The starting design was a 117-residue nanobody (VHH), modelled against a mostly helical surface of its target, a bacterial NTP pyrophosphohydrolase MazG putative catalytic core domain-containing protein. All structures and binding outcomes here were computed, and none was measured.

Target sequence: MEINELVKMAHERAVKSGWWDPAKSPLECHMMVVTEMAEAVEACRIEQPPFYVAENGKPEGEAVELADAIIRIADYFGHKGWDLQEVLIAKMKYNETRPHRHGGKKF

Starting nanobody: QVQLQESGGGLVQAGGSLRLSCAASGSIESIFFVGWYRQAPGKQRELVAVIVDEITAYADSVKGRFTISRDNAKNTVYLQMDSLRPEDTAVYYCNARLAKDRRVQYWGQGTQVTVSS

The two are predicted to dock like this:
């Protein structure tokens, strides 16, 4: 799946499900991503399998919570009309030009 | 079921302060997202402050003036509102969402805040 196809699919699903009616503020959108990250931390703490399908067919696990965060971010890019692939490529290219051993830690 | 009760609203002069409370009762173990929304006459309801775990965030219109906090022992979330302006006049609502199904939301009945010039 291409990055910009993910953005299109995530946003179209969110629109069809009524998430953007009414439109949500950046504050709400970003803090809902935070909720997915907090769920990922909890899943990691209780040592669940990183990805599994429960008996009811629901995907669960730390990796699923991280995927939910990605889907929310992709939806937001779709809403704003921003090019996620372009932004990711620019950032990753910049990160490759930084001195690894001379600059010390990147984080 | 979870019930939310707001309190602490009232009439205050511009520049003044109020503290709103959102007390939760019932089956509260899974509440994860707590937000304060406000709705002024003729306007859409807007999210102004939110707390998820220990992480807080604010709308630009209130940043630096409003502070959200939580007292887990009392199952209560607070909104401290300082340097109030007439534009802050609204009904303030508490919203809570469950961690495991964030589509499940609870709303309080609201508390009126009126800021006179």
């Amino acid at each position: 799946m291409e990055i910009n196809e993910l953005v299109k699919m995530a946003h179209e699903r969110a629109v069809k499900s009524g998430w953007w009616d009414p439109a949500k503020s950046p504050l709400e959108c970003h803090m809902m991503v935070v909720t997915e990250m907090a769920e990922a931390v909890e899943a990691c703490r209780i040592e669940q399998p990183p990805f599994y399908v429960a008996e009811n067919g629901k995907p669960e696990g730390e990796a699923v919570e991280l995927a939910d965060a990605i889907i929310r971010i992709a939806d937001y890019f779709g809403h704003k009309g921003w090019d996620l692939q372009e932004v990711l490529i620019a950032k990753m290219k910049y990160n490759e030009t930084r001195p690894h051993r001379h600059g010390g830690k990147k984080f | 079921q979870v019930q939310l009760q707001e309190s602490g609203g009232g009439l205050v002069q511009a520049g003044g302060s109020l503290r709103l409370s959102c007390a939760a009762s019932g089956s509260i173990e899974s509440i994860f997202f707590v937000g304060w929304y406000r709705q002024a006459p003729g306007k859409q309801r807007e999210l102004v402050a939110v707390i998820v775990d220990e992480i807080t965030a604010y709308a630009d219109s209130v940043k630096g003036r409003f502070t959200i906090s939580r007292d887990n022992a009392k199952n209560t979330v607070y909104l401290q509102m300082d340097s109030l302006r007439p534009e802050d006049t609204a009904v303030y609502y508490c919203n809570a969402r469950l961690a495991k199904d964030r589509r499940v939301q609870y709303w309080g009945q609201g508390t009126q805040v009126t800021v006179s010039s």

Residues are numbered sequentially along each chain, not by an antibody scheme.

The nanobody's framework residue Leu47 lay against target Leu27 and Glu28. In CDR2, Val50, Val52 and Ala57 gathered around target Met31, while in CDR1, Phe32 rested on target Thr35 and Ala38, and Phe33 on target Met32 and Thr35. CDR3 supplied positive charge: Arg97 paired with target Glu28, and Arg102 reached a cluster of target glutamates.

## Step 1: F33V+I55L

The prediction was that, should F33V+I55L be adopted, the target would be held far more weakly than by the starting design. Binder Phe33 had covered target Met32 and Thr35, whereas Ile55 in CDR2 only grazed target Met31 and Val34. The variant could not be placed reliably. Losing the broad aromatic ring seemed the likelier cause, although the edits were not separated. The starting design remained the current lead.

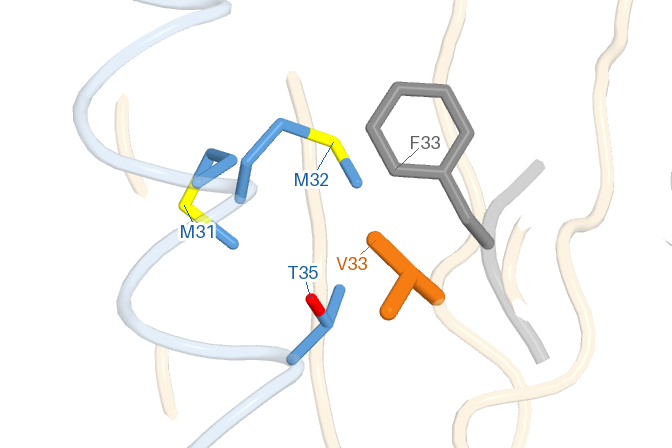
F33V beside target Met31, Met32 and Thr35, with the old side chain in gray, the new one in orange and target residues in blue. Dashes in these pictures mark polar contacts in a single prediction; the text goes by what most predictions agree on, which may be fewer bonds.

## Step 2: V52Y+A57I

Were the binder to take on V52Y+A57I, the modelling indicated, the result would be a large loss of binding. Both CDR2 residues had touched target Met31, and binder Val52 also met target Val34 and Thr35. No trustworthy complex emerged, perhaps because two enlarged side chains could not fit where the loop ran close to the helix. The pair was dropped.

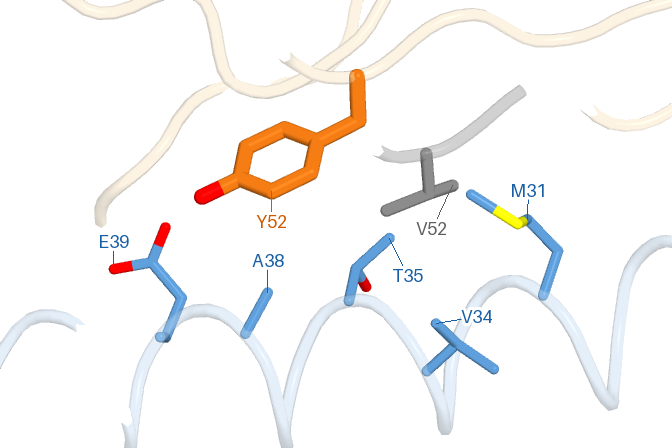
V52Y with target Met31, Val34, Thr35, Ala38 and Glu39.

## Step 3: V50F+A57Q

With V50F+A57Q, predicted binding went down sharply, and the current lead stayed. In CDR2, Val50 had nestled against target Leu27 and Met31, with binder Ala57 on the same methionine. The variant's position on the target was uncertain. A bulky ring and a longer, polar side chain may have disrupted a patch suited to small nonpolar groups, but either edit could have been responsible.

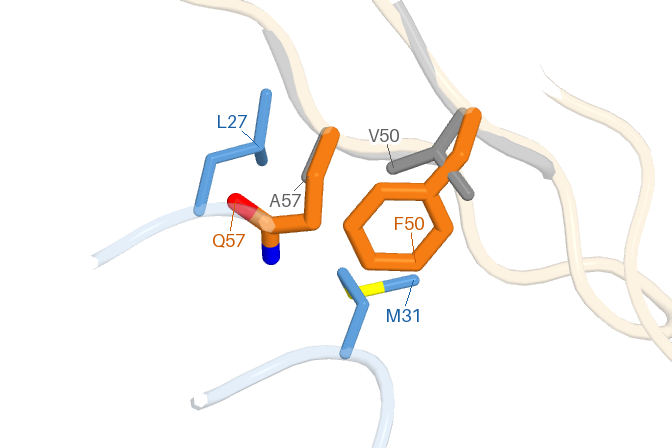
V50F+A57Q laid onto the earlier design's pose, beside target Leu27 and Met31.

## Step 4: I55Y+R97Y

Computed affinity after I55Y+R97Y stood far below that of the current lead. Binder Ile55 had been peripheral, but Arg97 in CDR3 had formed a salt bridge with target Glu28 and leaned on target Met32. Tyrosine offers packing surface without a positive charge, so the missing ion pair was a plausible cause. There was no dependable pose to check this against, and neither edit was kept.

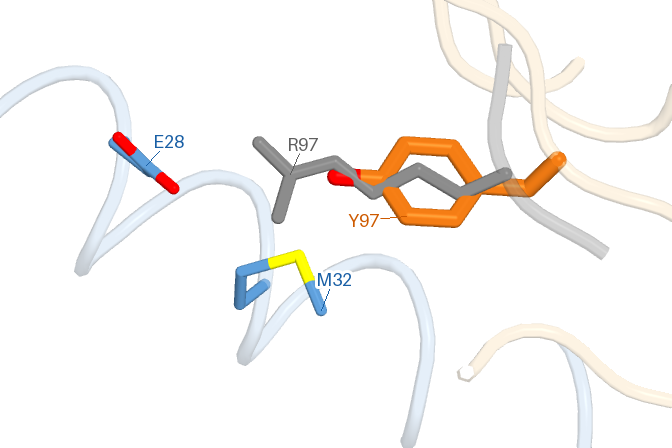
R97Y superimposed on the earlier design's pose, near target Glu28 and Met32.

## Step 5: R97F+K100R

It appeared that R97F+K100R left predicted affinity much lower. The edit at binder Lys100 preserved the charge of a CDR3 residue that only brushed target Glu39 and Lys58. Phenylalanine at binder position 97, however, could not pair with target Glu28. Again no convincing binding mode was found, which added to the suspicion that Arg97 anchored the nanobody. The current lead was unchanged.

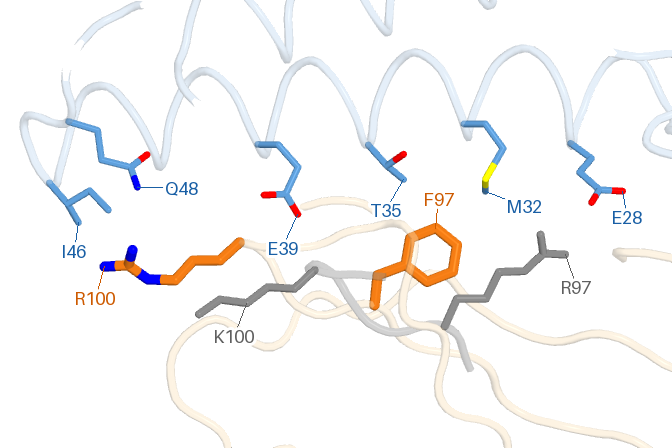
R97F+K100R with target residues including Glu28, Met32, Thr35 and Glu39.

## Step 6: A99R+R102K

Compared with the current lead, A99R+R102K produced tighter modelled binding. In CDR3, Ala99 had scarcely reached target Glu39, whereas Arg99 lay against it and formed a salt bridge. Binder Arg102 had bridged to target Glu36, Glu39 and Glu65 and hydrogen-bonded to target Thr35, but it also sat near the like charge of target Arg72. Lys102 kept the Glu36 bridge and the packing on target Met32 and Thr35, without that close approach. Binder Arg97 also gained packing on target Glu28, and binder Arg103 on target Trp19.

Sharing the acidic patch between two residues while easing repulsion may have outweighed the lost polar contacts. Neither edit was tested alone, and both were carried forward.

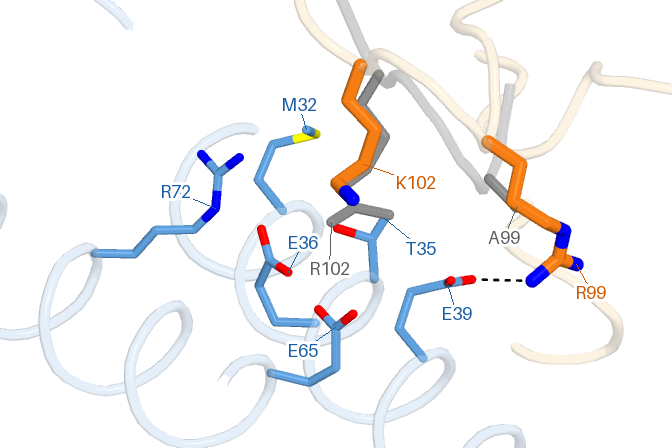
A99R+R102K among target Met32, Thr35, Glu36, Glu39, Glu65 and Arg72.

## Step 7: D53R+K100G

Should D53R+K100G be adopted, the target was expected to be held about as tightly as before. Asp53 in CDR2 had skimmed target Ala38. Arg53 formed a salt bridge with target Glu42 but came close to target Arg45, so attraction and repulsion may have cancelled. In CDR3, Gly100 made a backbone hydrogen bond to target Glu39, Lys102 paired with that same glutamate, and Arg99 touched target Glu42. These additions brought no clear advantage, and the edits were left out.

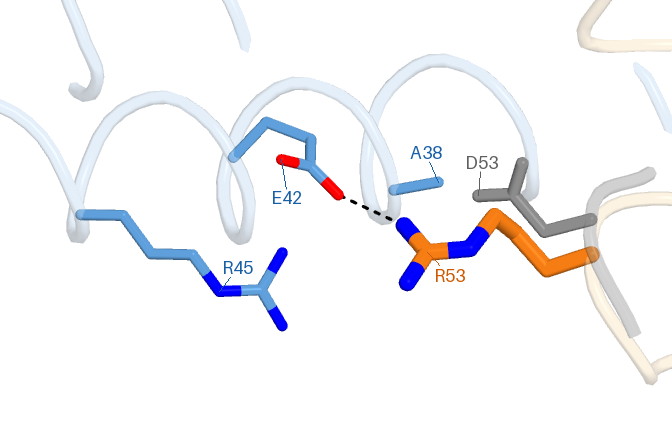
D53R near target Ala38, Glu42 and Arg45.

## Step 8: R97D+R99W

Had the binder taken on R97D+R99W, the predicted result would have been a severe loss of binding. The two CDR3 arginines had paired with target Glu28 and Glu39, respectively. Aspartate would bring a negative charge toward the first, and tryptophan could not balance the second. Poorer charge matching was a reasonable inference, though the variant had no well-defined placement. Both arginines stayed.

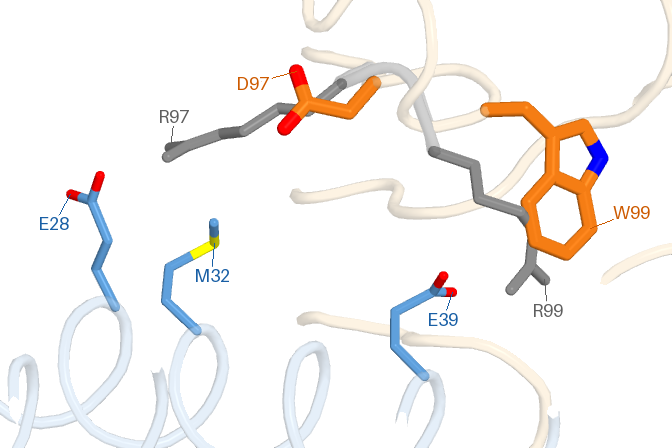
R97D+R99W overlaid on the earlier design's pose, with target Glu28, Met32 and Glu39.

## Step 9: F33I

With F33I alone, computed binding went down. The CDR1 ring had spanned target Met32 and Thr35, but isoleucine made only glancing contact with Thr35. Binder Arg97 also lost its packing on target Glu28, and binder Lys102 came near target Arg72. This isolated edit suggested that hydrophobicity was not enough here, and that the ring's reach and flat face mattered. Phe33 was retained.

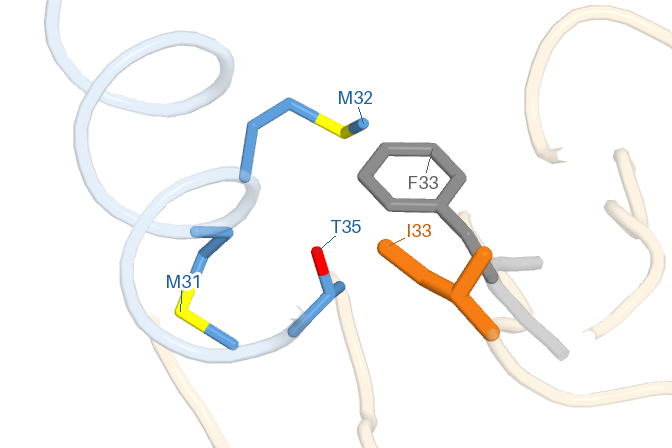
F33I beside target Met31, Met32 and Thr35.

## Step 10: F32N

Predicted affinity after F32N stood above that of the current lead. In that lead, Phe32 of CDR1 had pressed against target Thr35, Ala38 and Glu39, all of which asparagine touched only lightly. Meanwhile, binder Lys100 gained a backbone hydrogen bond to target Lys58. The reduced local contact did not itself explain the gain, though removing a bulky ring may have let the neighbouring loops settle. F32N joined A99R+R102K in the current lead.

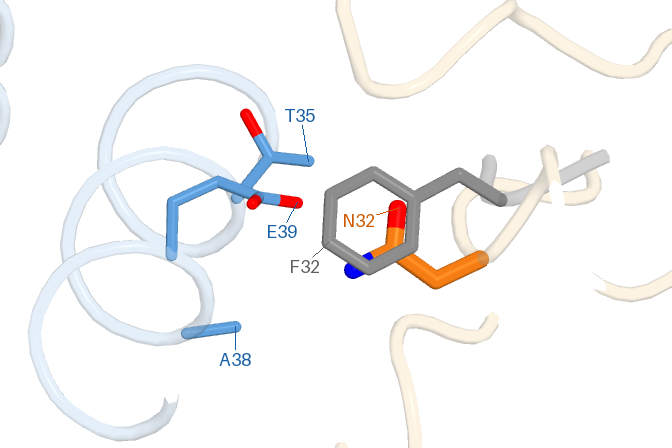
F32N facing target Thr35, Ala38 and Glu39.

## Step 11: D53R+R103G

D53R+R103G seemed to leave modelled affinity roughly where it was. Arg53 in CDR2 rested on target Ala38 and paired with target Glu42, while glycine at CDR3 position 103 gave up most of the contact with target Trp19. Binder Asn32 gained packing on target Thr35 and a hydrogen bond to target Glu39, and binder Lys102 packed against target Glu36. The gains may have been offset by the loss at Trp19, and the pair was not taken forward.

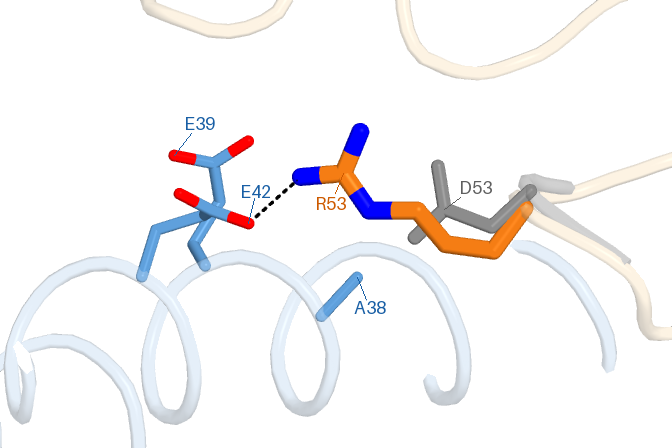
D53R with target Ala38, Glu39 and Glu42.

## Step 12: F33L+R103I

Set against the current lead, F33L+R103I produced much looser predicted binding and was discarded. Leu33 in CDR1 still met target Thr35 but no longer covered target Met32, whereas Ile103 in CDR3 preserved the contact with target Trp19. Binder Arg97 lost its packing on target Glu28, although binder Asn32 gained a hydrogen bond to target Glu39. The resemblance to F33I pointed toward the missing ring, but removing the charge of binder Arg103 could also have contributed.

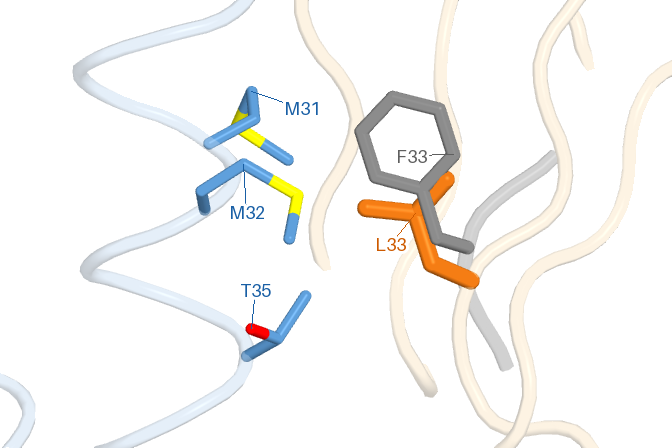
F33L next to target Met31, Met32 and Thr35.

## Step 13: R99L+K100Y

If R99L+K100Y were adopted, the calculation suggested, the target would be held more weakly. Both new CDR3 side chains lay against target Glu39, but the salt bridge from binder Arg99 was gone, as was the backbone hydrogen bond from binder Lys100 to target Lys58. Binder Lys102 picked up a bridge to Glu39, apparently without making up the difference. Uncharged bulk seemed a poor substitute beside this carboxylate, and the current lead stood.

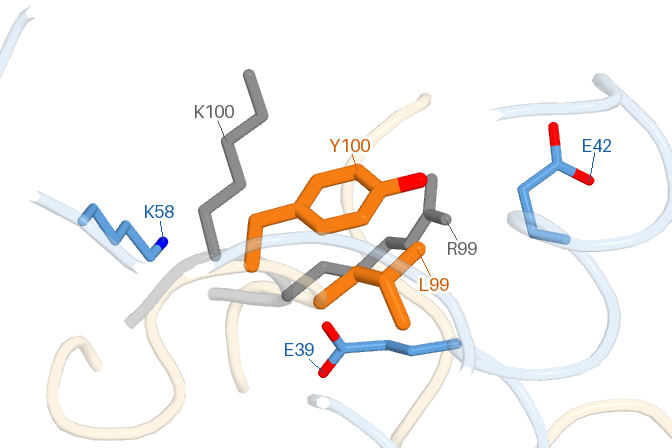
R99L+K100Y near target Glu39, Glu42 and Lys58.

## Step 14: V52F

Were the binder to take on V52F, the expected result was a loss of binding. Valine in CDR2 had fitted against target Met31, Val34 and Thr35. Phenylalanine kept the latter two but traded Met31 for target Ala38. In CDR3, Arg99 lost both its packing and its salt bridge with target Glu39, and Arg97 its packing on target Glu28, while Lys102 gained a bridge to Glu39. The larger side chain may have shifted how the whole nanobody sat, and it was not kept.

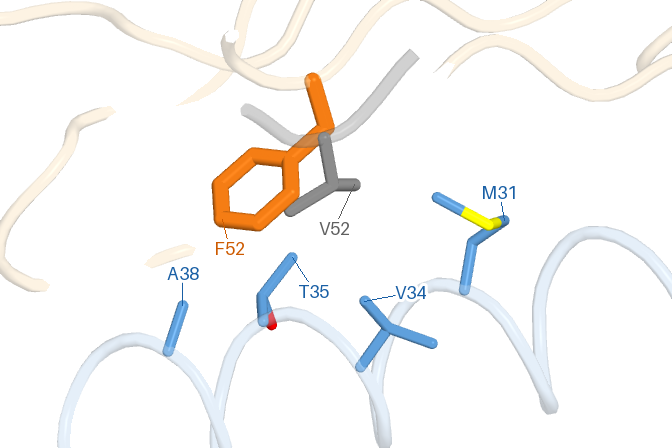
V52F against target Met31, Val34, Thr35 and Ala38.

## Step 15: V52N+A57V

For V52N+A57V, modelled binding fell steeply. These CDR2 edits put a polar amide where valine had met target Met31, Val34 and Thr35, and added branching where alanine had touched Met31. Burying an amide without hydrogen-bond partners is costly, and crowding was also possible, but the pose was too uncertain to tell. Both edits were dropped.

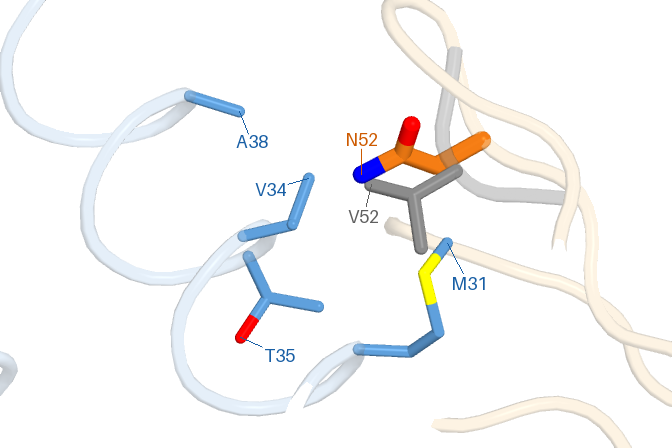
V52N placed on the earlier design's pose, with target Met31, Val34, Thr35 and Ala38.

## Step 16: V52L+D53S

Expected affinity after V52L+D53S lay far below that of the current lead, which was retained. In CDR2, Leu52 touched the same target residues as valine had, Ser53 lost a marginal contact with target Ala38, and Val50 came away from target Leu27. The longer leucine may have propped the loop off the helix, but these modest contact changes did not fully explain so large a drop.

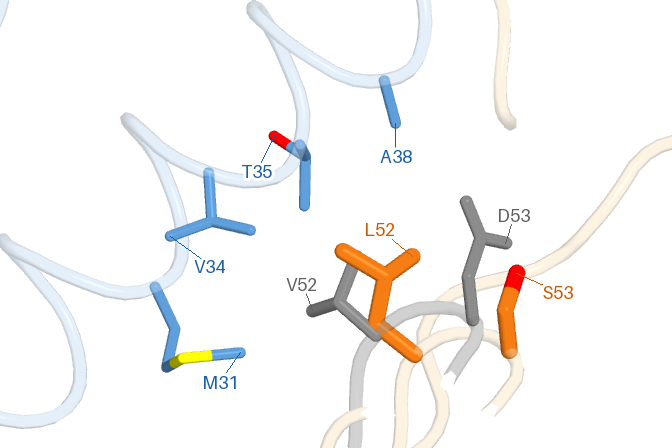
V52L+D53S beside target Met31, Val34, Thr35 and Ala38.

## Step 17: I28T+N32I

It appeared that I28T+N32I left computed affinity higher. Both edits lay in CDR1, where position 28 made no lasting contact with the target before or after. Ile32 settled against target Thr35, which asparagine had only brushed, and binder Lys102 gained packing on target Glu36. Isoleucine may have restored useful contact without the bulk of phenylalanine, although an indirect effect of I28T could not be excluded. Both edits were carried forward.

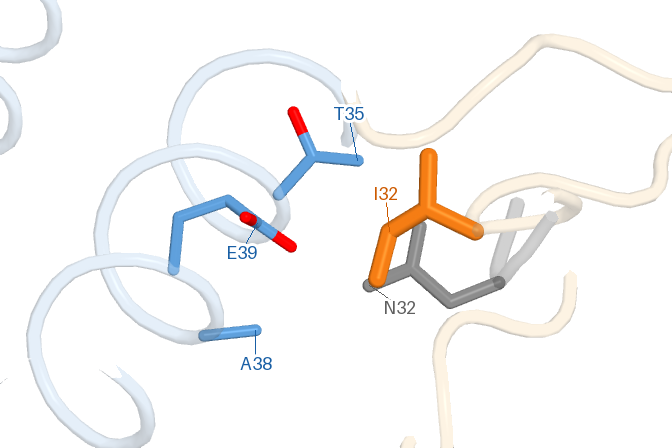
N32I with target Thr35, Ala38 and Glu39.

## The resulting design

The best design overall carried I28T+F32I+A99R+R102K. It was predicted to bind far better than the starting nanobody, and its interface was modelled with confidence.

Final nanobody: QVQLQESGGGLVQAGGSLRLSCAASGSTESIIFVGWYRQAPGKQRELVAVIVDEITAYADSVKGRFTISRDNAKNTVYLQMDSLRPEDTAVYYCNARLRKDKRVQYWGQGTQVTVSS

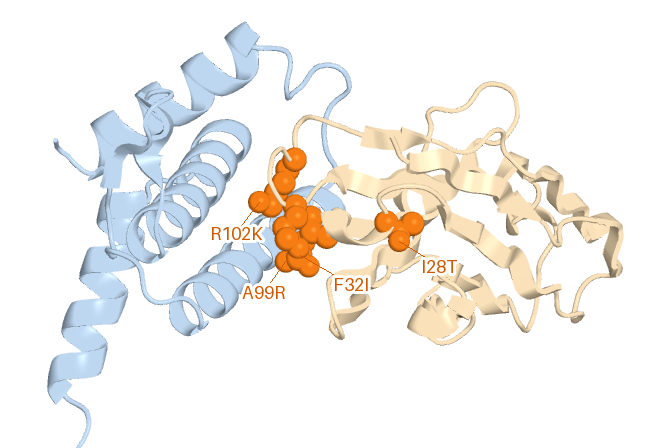
The whole final complex, with the target in pale blue, the binder in pale orange and the side chains that differ from the start as orange spheres.

## What the target wants from a binder

The predictions favored compact nonpolar side chains over target Leu27, Met31 and Val34, supplied by binder Val50, Val52 and Ala57 beside the unedited Leu47. In CDR1 they favored phenylalanine at position 33, spanning target Met32 and Thr35, and something smaller at position 32, where isoleucine did best in the company of I28T.

Around this core, they favored positive charges matched to individual target glutamates: binder Arg97 with Glu28, Arg99 with Glu39, and Lys102 with Glu36, clear of target Arg72. The evidence for these came from paired edits. Binder Lys100 and Arg103 completed the interface at target Lys58 and Trp19.

The changes to avoid, by these predictions, were larger or polar residues in the CDR2 core, aliphatic replacements for binder Phe33, and removal of the arginines at binder positions 97 and 99. An extra salt bridge from binder position 53 to target Glu42 brought no net predicted gain in either pairing tried.